Mutating a helical minibinder against an Smr domain protein

The target was an Smr domain-containing protein from the Bacteroidota/Chlorobiota group.

Target sequence: MAYPRLTDDGRCVVLDLHGVRLAEARPLVLRVVAEAARRGRAQVRLIHGSSTTEPQGARPTIKRMLHEMLETGAFAPHITQALPLQNELLLALDLTATPDPRPIRLAECWPR

Starting binder: MSEETIREVRREIEEILRPFRKEVAELLREAKENIDNPEMLISILKMILLAAIHAISSIIRILRRAREEERQ

Predicted complex (target, then binder):
């Protein structure tokens, strides 16, 4: 099964980032969150693989990248609340946009 | 409202409620796993509240649209 994966049911957007390179993951995550907010979605789930099998402190992981993005305010324009979980980061989006029923597609958000 | 309009409104509302109930069930499972962590419980409850507000807002939008269609 190919990664990354994006699903959008009109309410919750799930972006599964397993195996994605950090350089590509950061801009992809930003575009997905912004598009989900623009289309009036309630929530984004950012699935980041488990880091329990990675060498400690040897290199950054997608989980670490997402937490740094959260701490530095990268999501702040779009979210009201974040919930870090073991295998994913949950973002509750601001409720300012009128829902757009068209599903978000990965190709629309993928960096060049 | 016609019977067809009522059926359509009911279906649209169920399409909101079904995923909302699933989301709440998942968050409640997380809360049970974190029963000894007050900060986590507060965060989970805020997520549930935000999900509910979004669901209610969506339902209100559906009902307003249906009322406007009847007035035309």
């Amino acid at each position: 099964m190919a990664y990354p994966r994006l699903t959008d049911d009109g309410r919750c957007v799930v972006l599964d980032l397993h195996g994605v390179r950090l350089a590509e993951a950061r801009p992809l995550v930003l575009r997905v969150v912004a598009e989900a907010a623009r289309r009036g979605r309630a929530q984004v789930r950012l699935i980041h693989g488990s880091s329990t099998t990675e060498p400690q402190g040897a290199r950054p992981t997608i989980k670490r990248m997402l937490h740094e993005m959260l701490e530095t305010g990268a999501f702040a324009p779009h979210i009201t609340q974040a919930l870090p979980l073991q295998n994913e980061l949950l973002l509750a989006l601001d409720l300012t946009a009128t829902p757009d029923p068209r599903p978000i597609r990965l190709a629309e958000c993928w960096p060049r | 409202m016609s019977e067809e309009t009522i059926r359509e409104v009911r279906r649209e509302i169920e399409e909101i409620l079904r995923p909302f109930r699933k989301e709440v069930a998942e968050l409640l499972r997380e809360a049970k796993e974190n029963i000894d962590n007050p900060e986590m419980l507060i965060s989970i409850l805020k997520m549930i509240l935000l999900a509910a507000i979004h669901a209610i807002s969506s339902i209100i939008r559906i009902l307003r649209r249906a009322r406007e269609e009847e007035r035309q």

All structures and outcomes here were computed, so they are plausible predictions that no measurement has verified.

1. The first mutant, E70A, ranked about the same as the starting design. Position 70 lay at the far end of the binder's second helix, and neither side chain held any lasting contact with the target. The starting design remained the running best.

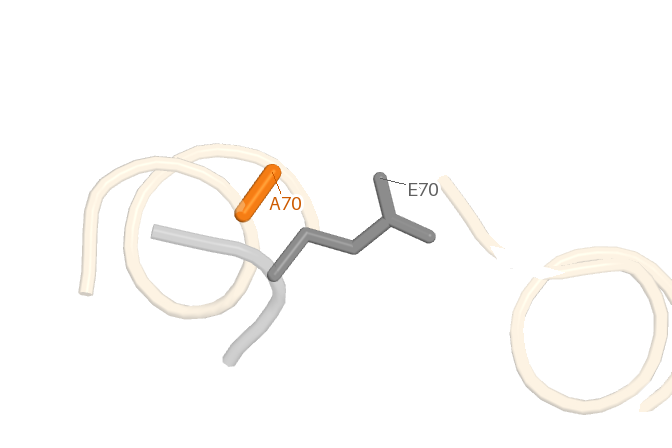
E70A, with the old side chain in gray and the new in orange; target residues, blue in these close-ups, are too distant to appear. Throughout, dashed lines are the polar contacts of just the one model drawn; the text counts only contacts that most of the models share.

2. With I16V/M47F/S57K, predicted affinity increased. On helix 2, M47 had rested against the target's strand residues Q81, L83, L90 and A92, and the broader phenylalanine ring also reached Q43 and L91. K57 hydrogen-bonded to the backbone of target L95, where serine had made no contact. Position 16, on helix 1, was uninvolved before and after. No single mutation could be credited, and all three entered the running best.

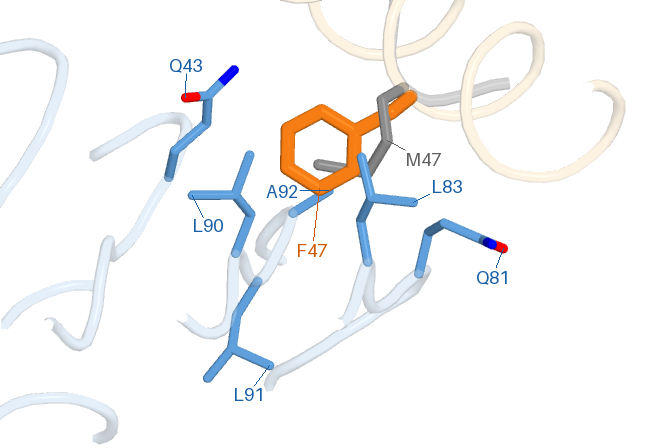
M47F among target Q43, Q81, L83, L90, L91 and A92.

3. R61H underperformed in silico and was dropped. The long arginine on helix 2 had leaned on P99 in a target loop, and histidine lost that contact, presumably for lack of reach.

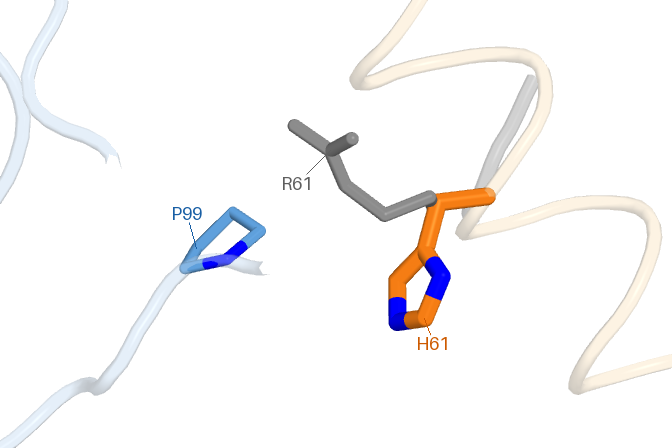
R61H near target P99.

4. S43Y/F47Y/I53Y brought a large predicted loss. On helix 2, S43 had grazed target Q81 and L83, F47 had covered the strand patch, and I53 had met L95. The mutant could not be placed reliably on the target. Crowding, or a hydroxyl pushed into a largely nonpolar patch, might have been responsible, but the tyrosines were not tested separately.

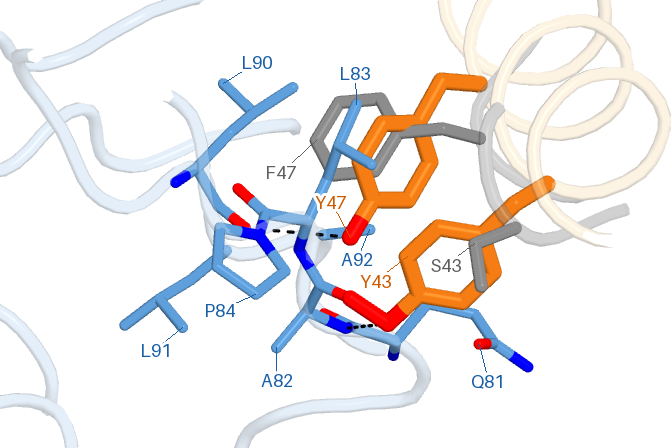
F47Y and S43Y beside target Q81 to P84 and L90 to A92.

5. A51L ranked far better. The small alanine on helix 2 had only brushed target R11. Leucine settled against target A42 and Q43, and its backbone hydrogen-bonded to R11. The binder's H54 also bonded to R11, and the backbones of S43 and F47 to target Q81. The larger nonpolar side chain probably filled a gap and seated the helix more closely. This became the running best.

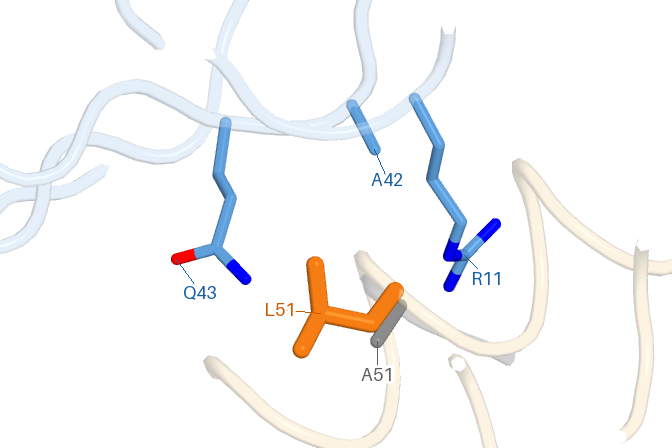
A51L with target R11, A42 and Q43.

6. Predicted affinity decreased with A52T/S58R. On helix 2, position 52 touched the target in neither form. R58, unlike serine, reached target P99 and hydrogen-bonded to the G10 backbone. Elsewhere, the binder's E26 gained a salt bridge to target R45, but E23 came near the like-charged target D9, which may have offset the additions. Neither mutation was kept.

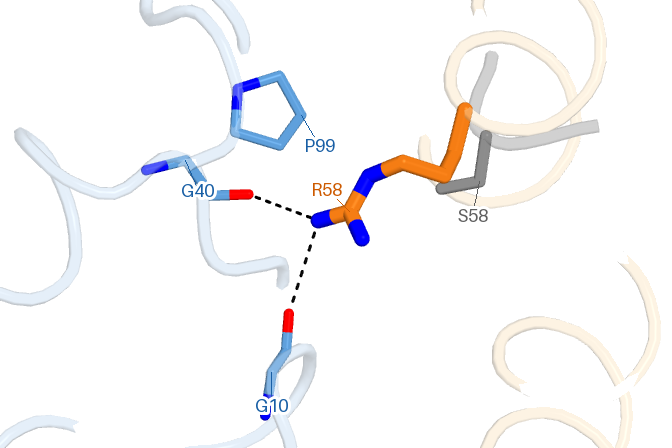
S58R near target G10, G40 and P99.

7. S58R alone underperformed the running best by a wide margin in silico. The arginine again reached target G10 and P99, but now lay close to the positive charge of target R11, and F47 lost its backbone bond to Q81. Repulsion was a plausible cost. Why the loss was milder alongside A52T was unclear.

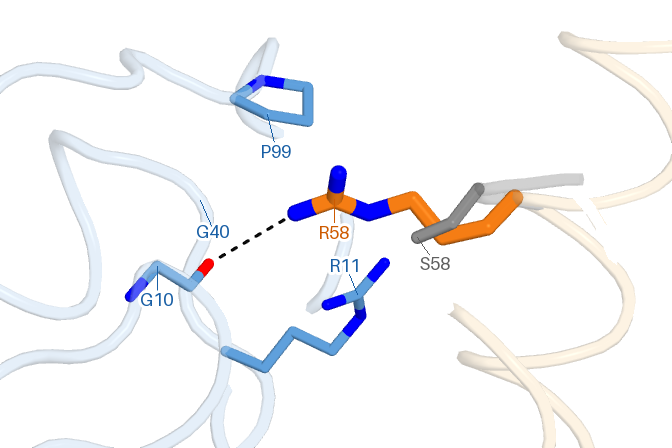
S58R near target G10, R11, G40 and P99.

8. F20Y ranked far worse. On helix 1, phenylalanine had skimmed target R11, whereas tyrosine pressed against it. Meanwhile, binder S43 and F47 lost their backbone bonds to target Q81, and L51 left target Q43. The added hydroxyl may have nudged the binder out of its seat.

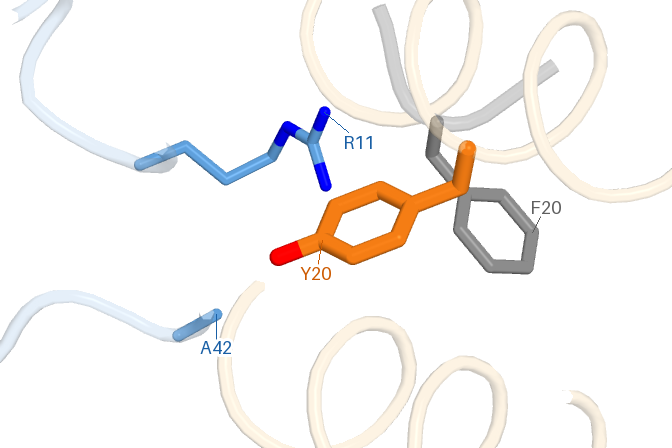
F20Y beside target R11 and A42.

9. L50A/R67E left predicted affinity essentially unchanged. On helix 2, L50 had sat against target A92, while alanine only grazed T80, Q81 and A92; position 67 made no contact. The binder's backbone bonds to Q81 disappeared, but F47 reached target A82, H54 bonded to the R41 backbone, and K57 formed a salt bridge with D94. These exchanges seemed to balance, and the running best stood.

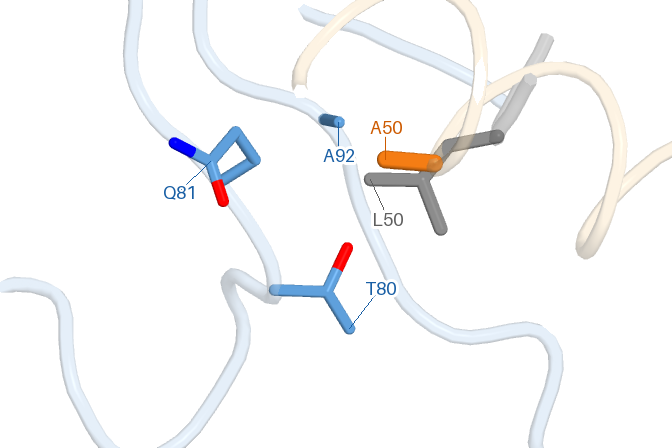
L50A facing target T80, Q81 and A92.

10. For L50N/H54L, the predicted loss was large. N50 traded target A92 for a hydrogen bond to T80 and contact with Q81. On the same helix, H54 had hydrogen-bonded to target R11 and the backbones of G40 and A42. Leucine lay against A42 and L93 to L95 but had no polar side-chain atoms to keep those bonds. That was a likely cause, although N50 could have contributed.

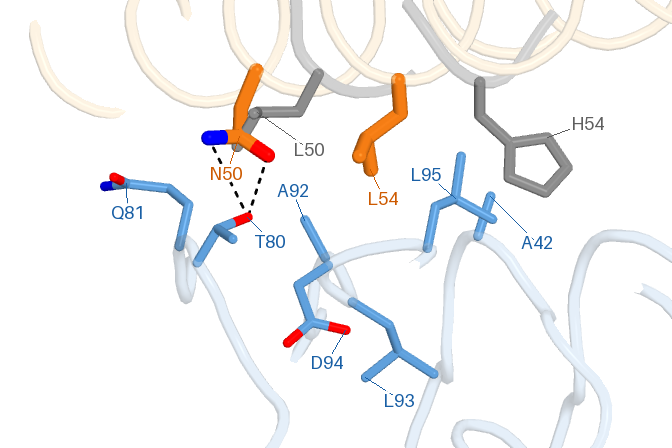
H54L and L50N among target A42, T80, Q81 and A92 to L95.

11. E26P/L50V/R61E ranked worse. V50 kept target A92 and added T80, but E61 lost P99, and P26 gave up a faint contact with R45. H54 also lost its bond to target R11. Proline can distort a helix, here helix 1, though the blame could not be apportioned.

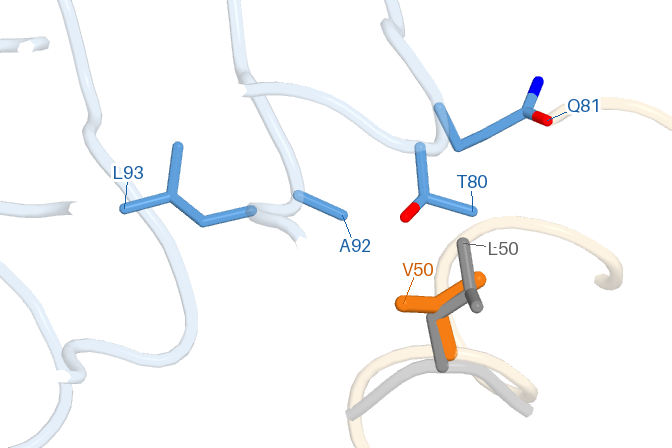
L50V near target T80, Q81, A92 and L93.

12. Predicted affinity decreased sharply with F20N/S43F/L45A. F20 had lightly touched target R11, the S43 backbone had bonded to Q81, and L45, on helix 2, had made no contact. No trustworthy binding arrangement emerged. This also happened in mutant 4, hinting that position 43 lacked room for a ring, although both mutants carried other mutations.

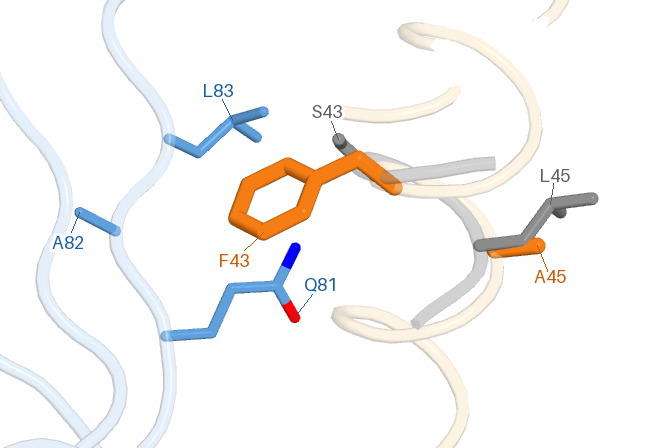
S43F and L45A, superimposed on the earlier design's pose, with target Q81, A82 and L83.

13. P19L/L50A outperformed the running best in silico. On helix 1, proline had met only target R11, while leucine also reached D9 and should suit a helix better. A50 came with the same exchanges as in mutant 9, including the salt bridge from K57 to target D94. Since that mutant had been neutral, P19L was the likelier source of the gain. Both mutations were carried forward.

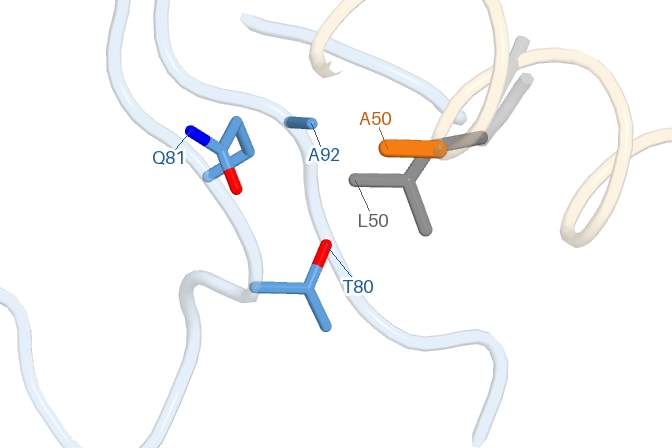
L50A beside target T80, Q81 and A92.

14. K57R gave neither a clear predicted gain nor a loss. Arginine kept lysine's salt bridge to target D94 and its contact with L95, adding a hydrogen bond to the L95 backbone. Either long, positive side chain apparently served, and lysine stayed.

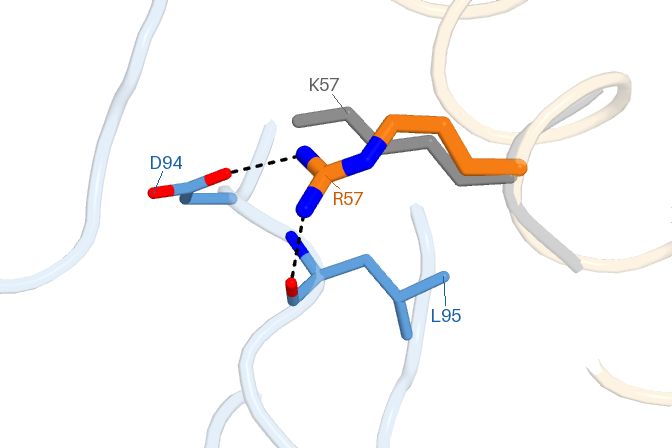
K57R with target D94 and L95.

15. L19M/F20K/S43A produced a predicted loss. The mutated positions kept their partners: M19 met target D9 and R11, K20 skimmed R11, and A43 grazed L83. The L51 backbone, however, lost its bond to R11. A lysine near that arginine may have been unfavorable, but the contacts did not single out a cause.

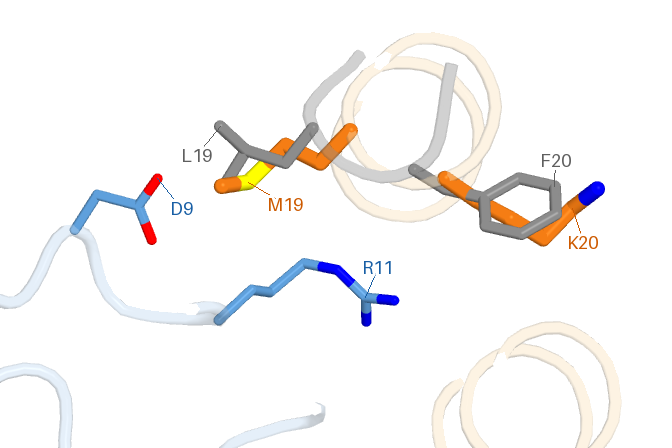
L19M and F20K near target D9 and R11.

16. In silico, L19F/F20G/L51M underperformed. F19 exchanged target D9 for C12 and A42, and G20 made no contact. M51 kept target Q43 but lost A42 and the backbone bond to R11. The binder also lost E23's salt bridge to R11 and H54's bond to the G40 backbone. Together, the mutations seemed to loosen the hold on these target loops.

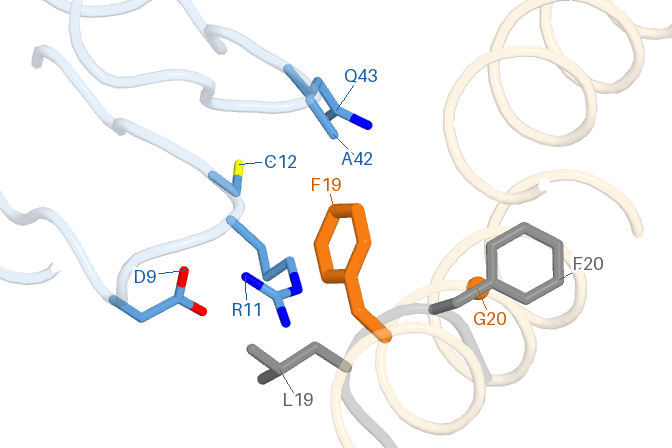
L19F and F20G near target D9, R11, C12, A42 and Q43.

17. V16F/E23D/R61A ranked worse. F16, like valine, only brushed target R11. D23, on helix 1, preserved the salt bridge to R11 and added a hydrogen bond to target Q43. A61 lost arginine's contacts with target L95 and A97, the clearest deficit and an echo of mutant 3, though it was not isolated here.

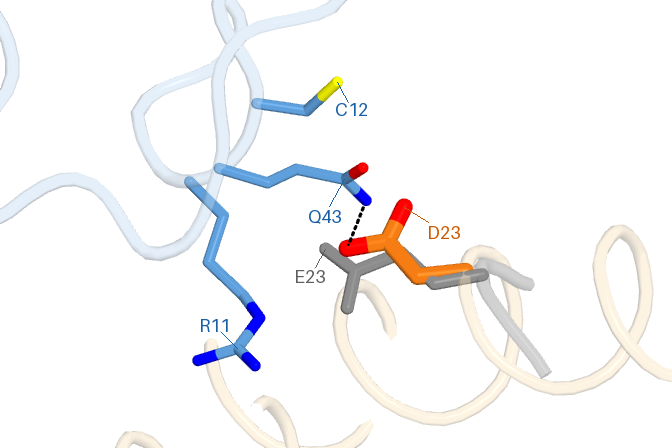
E23D with target R11, C12 and Q43.

18. E23I decreased predicted affinity. Glutamate had formed a salt bridge with target R11, whereas uncharged isoleucine merely grazed C12 and Q43. Binder S58 gained a bond to R11, but L19 lost target D9, and L51 lost both Q43 and its backbone bond to R11. The acid probably helped position that arginine for its other partners.

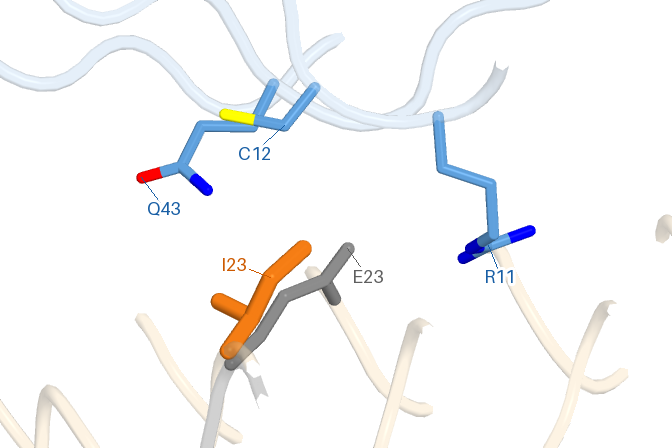
E23I near target R11, C12 and Q43.

19. V16Y resulted in a predicted loss. Where valine had hardly met target R11, tyrosine lay against it and hydrogen-bonded to it. Binder F20 and E23 also closed in on R11, yet the L51 backbone lost its bond there. The new contacts may have drawn the arginine away from a more useful arrangement.

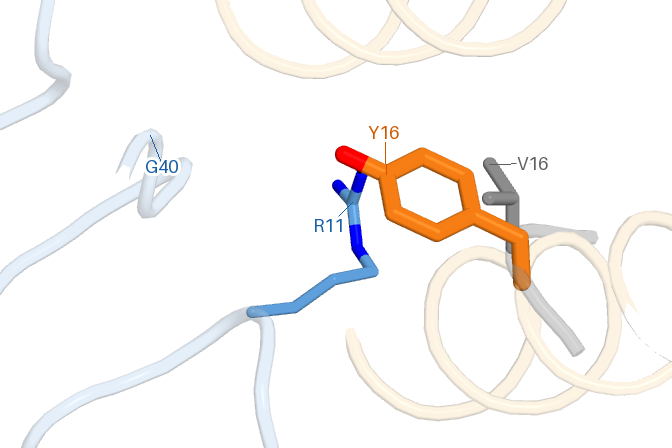
V16Y beside target R11 and G40.

The best design overall was mutant 13, carrying I16V/P19L/M47F/L50A/A51L/S57K. It ranked far better than the starting design, and its interface was predicted with confidence.

Final binder: MSEETIREVRREIEEVLRLFRKEVAELLREAKENIDNPEMLISILKFILALAIHAIKSIIRILRRAREEERQ

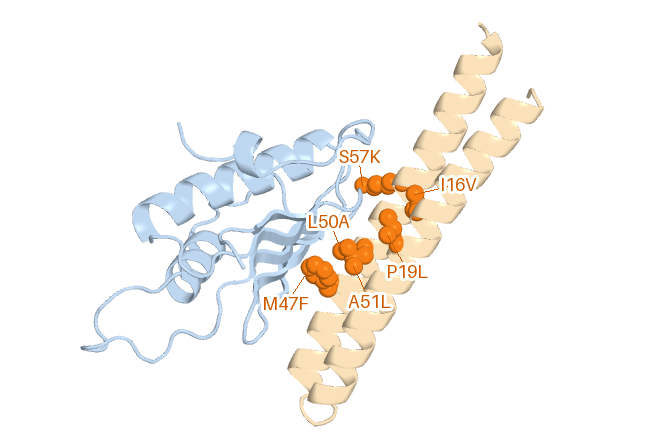
The final complex, with the target in pale blue, the binder in pale orange and the side chains that differ from the start as orange spheres.

For this target, the predictions favored a nonpolar center on binder helix 2: phenylalanine at 47 over the target's L83, L90 and A92, and leucine at 51 against A42 and Q43, the clearest single gain. Alanine sufficed at 50. Around target R11, they favored leucine at 19, an acid at 23 and a hydrogen-bonding histidine at 54. Along the target loop from D94 to P99, they favored lysine or arginine at 57 and arginine at 61.

The predictions argued against tyrosine at binder positions 16 and 20, arginine at 58, removing the charge at 23 and shortening the side chain at 61. Less certainly, they disfavored rings at 43 and leucine at 54. Extra contacts with target R11 were no guarantee of a predicted gain when they came at the expense of those already in place.